Engineer: A tryptophan sits among the helical residues of this site on Exig_2346, an uncharacterized methyltransferase from Exiguobacterium sibiricum.

The target sequence is: MTVRFMDVFTEWASTYDDTVTGHDPEYKEVFRRYEEILDTVATKAISPVVEFGAGTGNLTQRLLDRHQDVLAVEPSPEMREILIDKIPTLPVQDGHFLSFTADHAKSFVSTYAFHHLTDEEKGEAVDLMAQILPQDGKIVYADTMFVSEEARLQTIAEAKAQGFNGLAEDLEREFYPLIPVMEQIFASRGFDVTFTQYNHFVWLVEAEKMGE

The starting minibinder is: SEEFLYFMSDRTRFALFLFRLLRLLDERGASEARLYEAARRFLDYFQSHKGPFTEEEFRRFVRDFLQ

This is the structural model for those sequences.
Amino acid sequence: MTVRFMDVFTEWASTYDDTVTGHDPEYKEVFRRYEEILDTVATKAISPVVEFGAGTGNLTQRLLDRHQDVLAVEPSPEMREILIDKIPTLPVQDGHFLSFTADHAKSFVSTYAFHHLTDEEKGEAVDLMAQILPQDGKIVYADTMFVSEEARLQTIAEAKAQGFNGLAEDLEREFYPLIPVMEQIFASRGFDVTFTQYNHFVWLVEAEKMGE
Amino acid sequence: SEEFLYFMSDRTRFALFLFRLLRLLDERGASEARLYEAARRFLDYFQSHKGPFTEEEFRRFVRDFLQ
């Protein structure tokens, strides 16, 4: 059977990316500097790399272009099928932040996915990663987060004032963390962490496991 | 069970449901033109929804498209 639908799929998945990053006024700022964010996460990764939420492989491809050794962890059978079709030699595992197996990793990476976990679940994910990482191992991820509760509420109010009601509902519903909370999660688990803002919403987090 | 949706970004959810849609239609012998129509209409439908896109919303789209 020809997989003609894959050609249509690839085109329209790409069209969605273009629409969201370039043409949706509601999410334009969320995706501002998207390519740069992915490139920076990929540059800061240290092989062997474990990537959570690989999806259709946007970050995965950037890691491979930099000759990184990547294990892609992706819970969706369909996304794993797409990844294997695009990159037949890629190791792909059925798993997620709270359920995965890795013998070795010097870094863990993820983009635009960690906010689905509660703060408690984020702590559990970091515990699992810390058990695997050596001294000077890294967690490098990018996602929306807020410097304070006041900043979060102000950002939601600004979205509503602009008529960006879908964005406002997303910001209210999801578990986008406060930076001080993430700082405590990492520091209490033996990481030295830095936060770099890329746009009004998205920060890049680089956490390095400290040794004795 | 669709537990893995809990861990997916919205971009990945679009790709997931688009893949399911197009595979379903291809298995039913849809023409290439029909596949393109489905993709275009699904993009519009997906973008019209506020909050996380769900399996129920997907099933509704499929039902309406196939009638």

Analyst: Every complex here is a model, and every binding outcome is a prediction drawn from it.

Engineer: What does Phe4His do in the binder's first helix?

Analyst: Computed binding goes up sharply, and this becomes the running best. Histidine lies against target Pro75, Ser76 and Pro77, just as phenylalanine does. A smaller, polar ring may suit the serine and backbone there, though the unchanged partners leave the size of the gain unexplained.

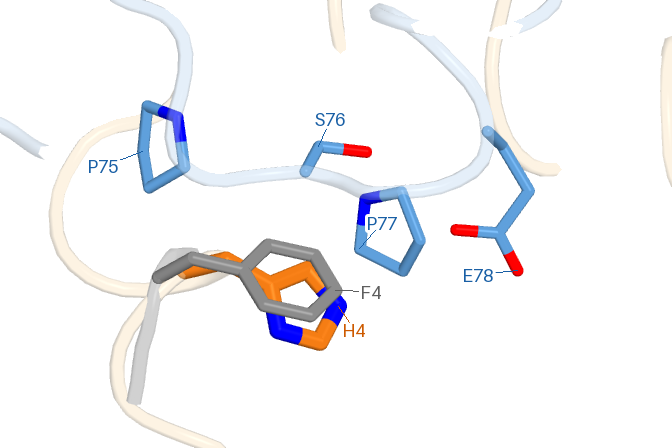
Phe4His beside target Pro75, Ser76 and Pro77, with the old side chain gray, the new one orange and target residues blue. Throughout, dashed lines are the polar contacts of just the one model drawn; a bond that most other predictions lack is treated as absent in the text.

Engineer: And Phe19Ile, in the second helix?

Analyst: It sends computed binding far down. Phenylalanine spans target Phe5, Met6, Phe9, Glu78, Glu81 and Ile82, whereas the isoleucine design cannot be placed reliably. A shorter, branched side chain probably fails to bridge these two target helices.

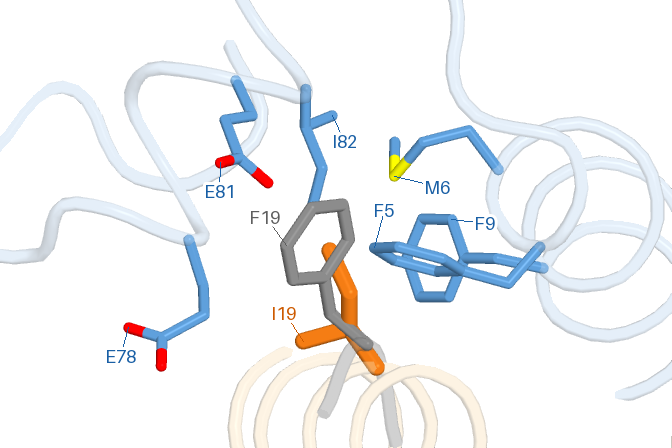
Phe19Ile among target Phe5, Met6, Phe9 and Ile82.

Engineer: How about Arg23Tyr, one turn along?

Analyst: Computed binding drops steeply. Both side chains meet target Phe5, but only arginine forms a salt bridge with target Glu81. This acidic edge appears to favor a positive charge.

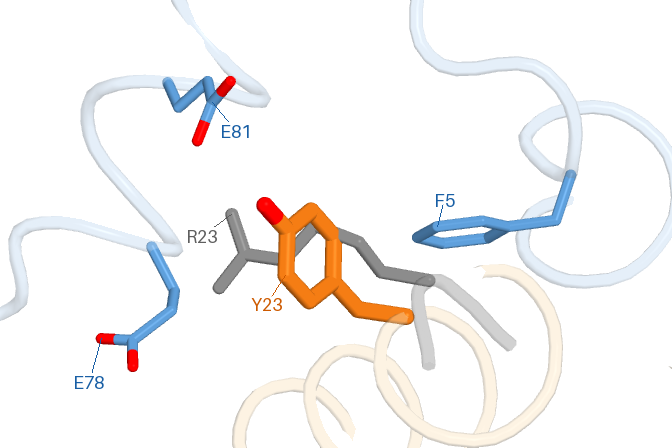
Arg23Tyr with target Phe5, Glu78 and Glu81.

Engineer: What happens with Met8Gly, in the loop after the first helix?

Analyst: Computed binding goes down a long way. Methionine rests against target Ser76, while glycine only grazes target His116. The binder shifts, and its His4 loses target Pro75 and Ser76. Glycine may leave the loop too flexible to position the first helix.

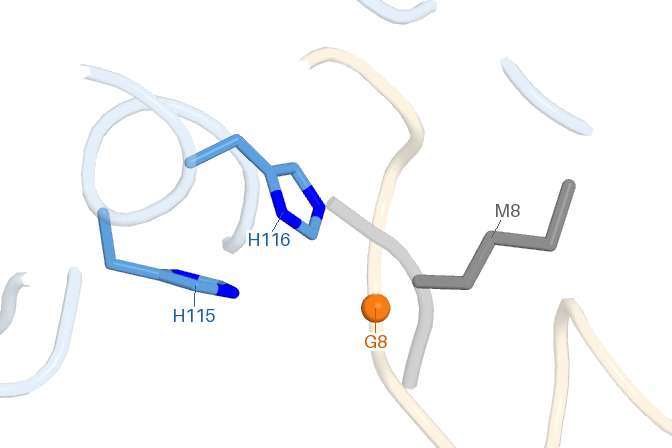
Met8Gly near target His115 and His116, with the old binder laid onto the new pose.

Engineer: And Leu16Tyr, in the second helix?

Analyst: This raises computed binding, so it joins His4 in the running best. Leucine touches target Glu78 and Met79; tyrosine keeps Glu78. The salt bridge to that glutamate also passes from binder Arg20 to Arg23, so the benefit may come partly from rearranged neighbors.

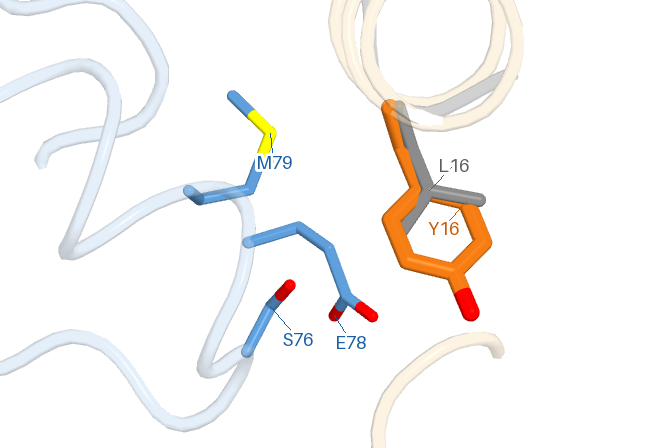
Leu16Tyr beside target Ser76, Glu78 and Met79.

Engineer: What about Ala15Val, next door?

Analyst: Computed binding falls heavily. Alanine sits against target Phe9, and with valine no dependable arrangement of the complex emerges. The likely cause is a space too tight for two extra methyl groups.

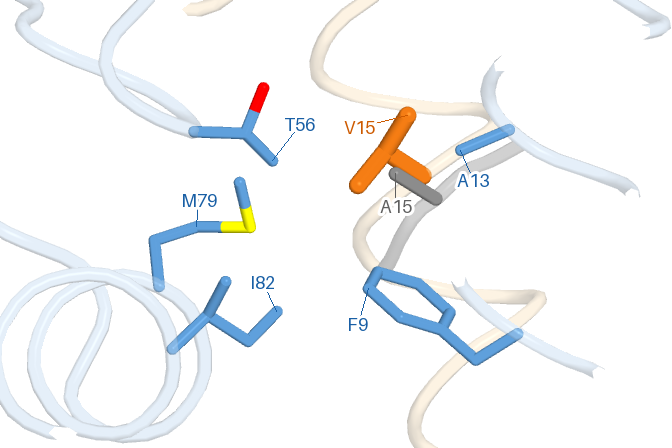
Ala15Val among target Phe9, Ala13, Thr56 and Met79.

Engineer: How does Glu32Tyr fare in the third helix?

Analyst: It takes computed binding well down. Glutamate touches target Val3, while tyrosine lies against Arg4 and Val8 instead. Farther away, binder Arg11 loses target Val20 and Thr21. Accommodating the ring may disturb the interface elsewhere.

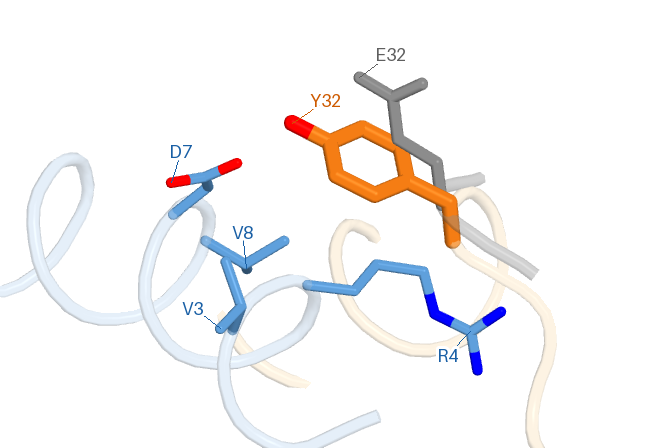
Glu32Tyr near target Val3, Arg4 and Val8.

Engineer: And Leu18Glu, in the second helix?

Analyst: There is a large fall in computed binding. Leucine covers target Phe9, Trp12 and Ala13. Glutamate still reaches both aromatic rings, but presumably pays a high price for burying its charge against them.

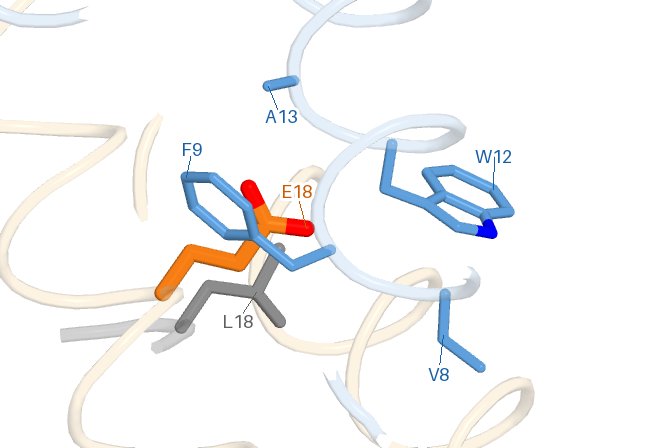
Leu18Glu with target Phe9, Trp12 and Ala13.

Engineer: What does Tyr36Arg do in the third helix?

Analyst: Computed binding goes up, and the substitution is carried forward. Tyrosine contacts target Val8, Glu11 and Trp12, with a hydrogen bond to the glutamate. Arginine gives up Trp12, keeps Val8 and forms a salt bridge with Glu11. Charge pairing seems worth more here than the ring.

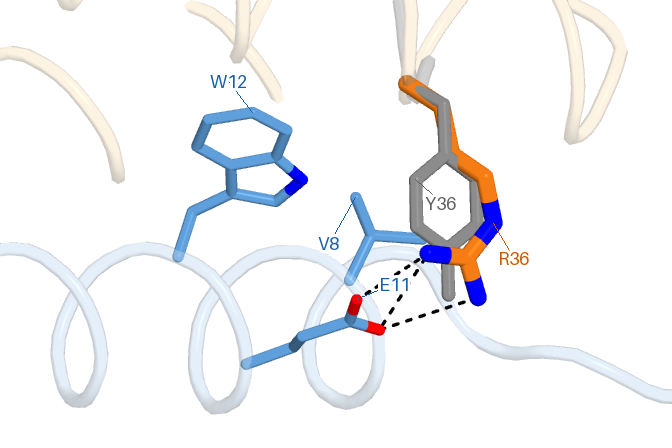
Tyr36Arg beside target Val8, Glu11 and Trp12.

Engineer: Suppose His4Trp comes with Leu22Phe and Asp26Tyr, both in the second helix?

Analyst: Together they lower computed binding greatly. Tryptophan keeps target Ser76 but trades Pro75 for His116. Binder position 22 still meets target Phe5, Val8 and Phe9, and position 26 still meets Phe5, so those two rings add bulk without new partners. Crowding is plausible, but no single substitution can be blamed.

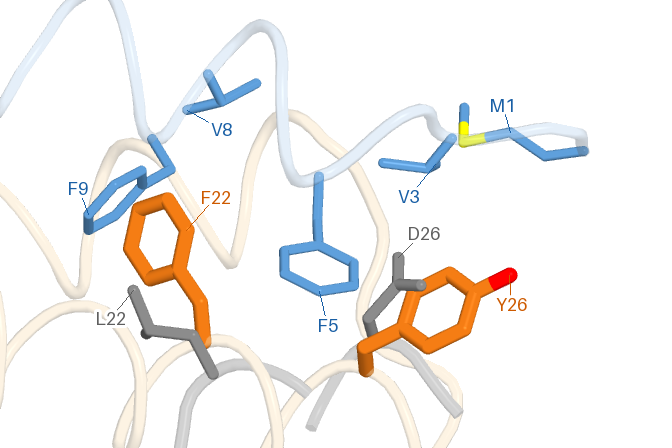
Leu22Phe and Asp26Tyr with target Phe5, Val8 and Phe9.

Engineer: What about Asp10Arg in the second helix, Leu43Ser in the third and Lys50Pro in the following loop?

Analyst: Computed binding rises, and all three enter the running best. Binder position 10 only brushes target Tyr16 with either side chain. Serine keeps leucine's contact with target Trp12 but loses Tyr16, and position 50 has no lasting partner before or after. The backbone of binder Ser9 gains a hydrogen bond to target His116. Removing a negative charge near an acidic surface or stiffening the loop could help, but the contributions cannot be separated.

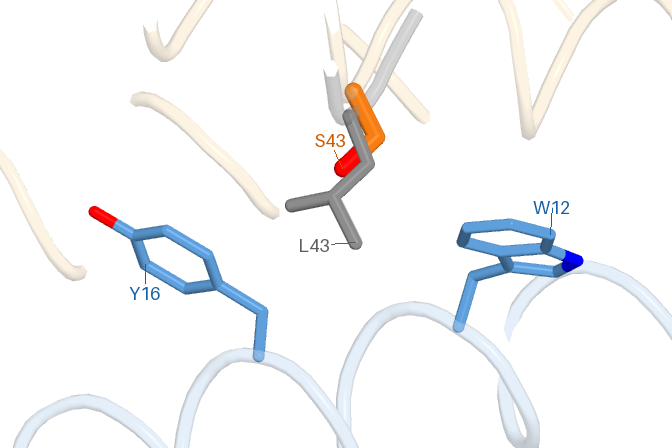
Leu43Ser beside target Trp12 and Tyr16.

Engineer: And Phe46Tyr, in the third helix?

Analyst: Computed binding goes down sharply. Either ring leans on target Tyr16, so that contact does not explain it. Hydrogen bonds from binder Ser9 to target His116 and from binder Arg11 to target Tyr34 disappear, suggesting that the added hydroxyl unsettles the surrounding fit.

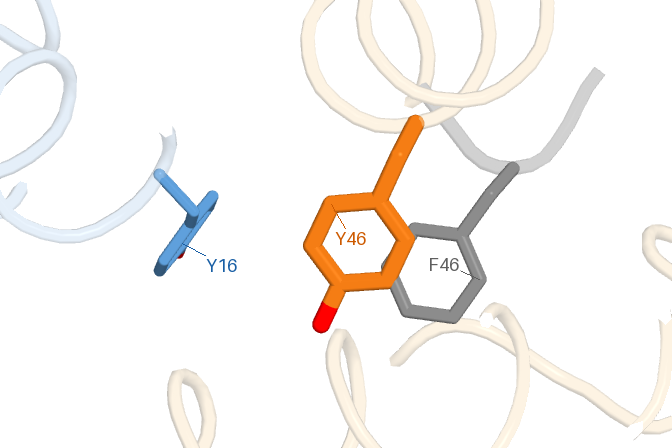
Phe46Tyr next to target Tyr16.

Engineer: How does a design fare with Met8Thr and Pro52Glu in the loops, plus Phe14Trp in the second helix?

Analyst: Its computed binding is far lower. Threonine replaces methionine's light contacts with a backbone hydrogen bond to target His116. Tryptophan extends phenylalanine's reach from target Tyr16 to Trp12 and Ala13, while binder Leu18 loses Trp12. Glutamate adds a salt bridge to proline's partner, target Arg173, but sits near the negative target Glu174. Competition for space or repulsion might outweigh the gains; which substitution is responsible remains open.

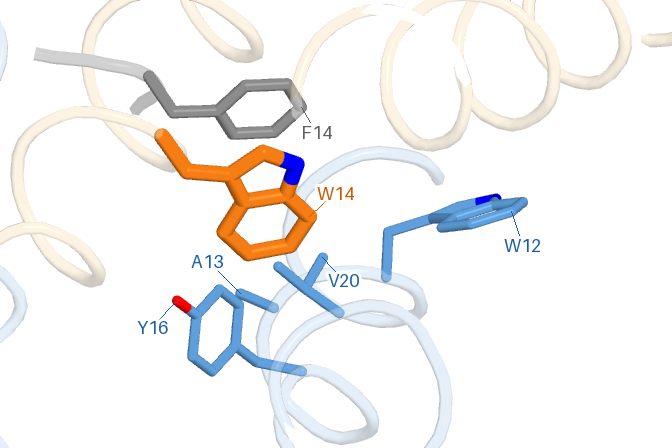
Phe14Trp among target Trp12, Ala13, Tyr16 and Val20.

Engineer: What about Met8Ala on its own?

Analyst: Computed binding again drops a long way. Methionine only skims target Ser76, Met79 and His116, yet with alanine, which has no consistent contact, the binder moves and its Tyr6 loses hydrogen bonds to target His116 and Glu121. Since glycine fares similarly, methionine's length probably helps seat this loop, beyond any effect on flexibility.

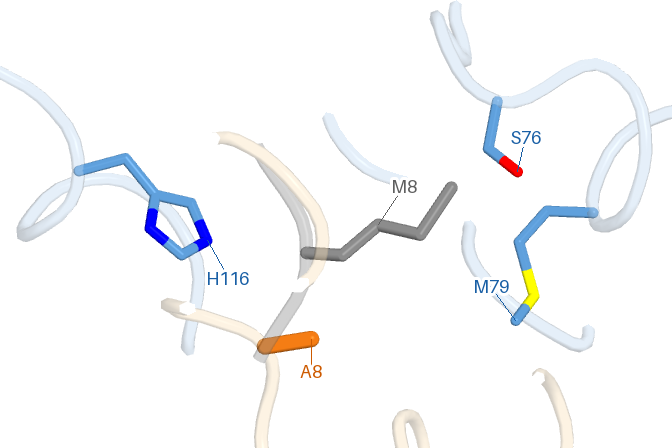
Met8Ala near target Ser76, Met79 and His116.

Engineer: And Phe7Leu, in the first helix?

Analyst: That brings computed binding down steeply. Phenylalanine nestles among target Pro75, His96, Phe97 and Leu117. Leucine ends up at target Tyr27 as the binder repositions, and binder Tyr6 and Ser9 lose their hydrogen bonds to target His116. The ring appears to anchor this end of the interface.

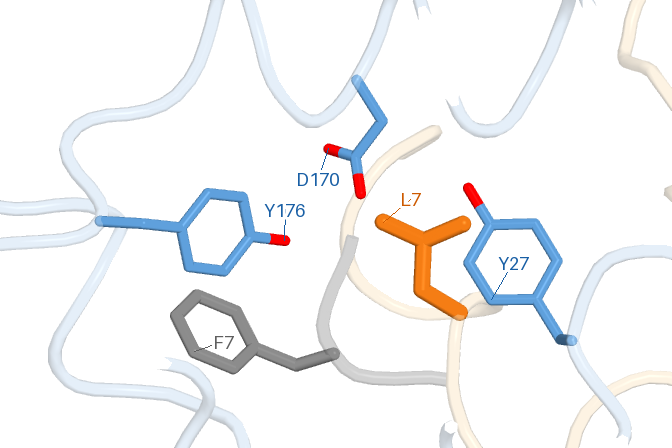
Phe7Leu with target Tyr27, Asp170 and Tyr176, with the old binder laid onto the new pose.

Engineer: Which design is best overall?

Analyst: The one combining Phe4His, Asp10Arg, Leu16Tyr, Tyr36Arg, Leu43Ser and Lys50Pro. Its computed binding is far above the start, and its interface is predicted with confidence.

Its sequence is: SEEHLYFMSRRTRFAYFLFRLLRLLDERGASEARLREAARRFSDYFQSHPGPFTEEEFRRFVRDFLQ

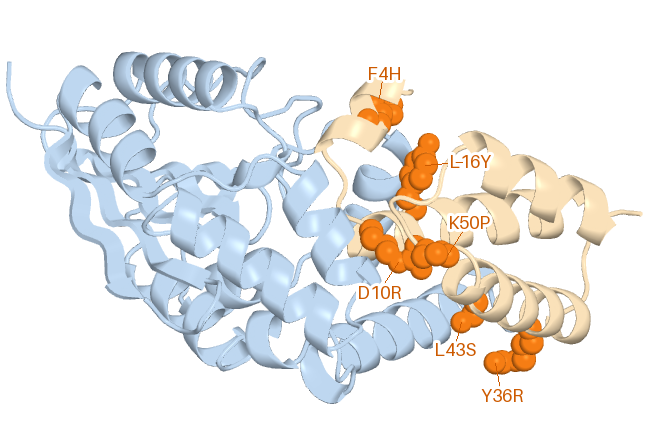
The whole final complex, with the target pale blue, the binder pale orange and side chains that differ from the start as orange spheres.

Engineer: So what does this target want from a binder?

Analyst: The predictions favor a closely fitted nonpolar face against target Phe5, Phe9 and Trp12. On the binder, that means a large ring at Phe19, a tiny side chain at Ala15 and an uncharged one at Leu18. At the other end, binder Phe7 fills the pocket by target His96, Met8 seems to support the loop, and Tyr6 and Ser9 hydrogen-bond to target His116.

Around that core, they favor histidine at binder position 4, tyrosine at 16, and arginines at 23 and 36 to pair with target glutamates. Binder Arg10, Ser43 and Pro50 are supported only as a group.

They argue against shrinking binder positions 7, 8 or 19, enlarging 15, burying a charge at 18, or placing tyrosine at 23, 32 or 46. Extra aromatic bulk and extra contacts do not reliably raise computed binding.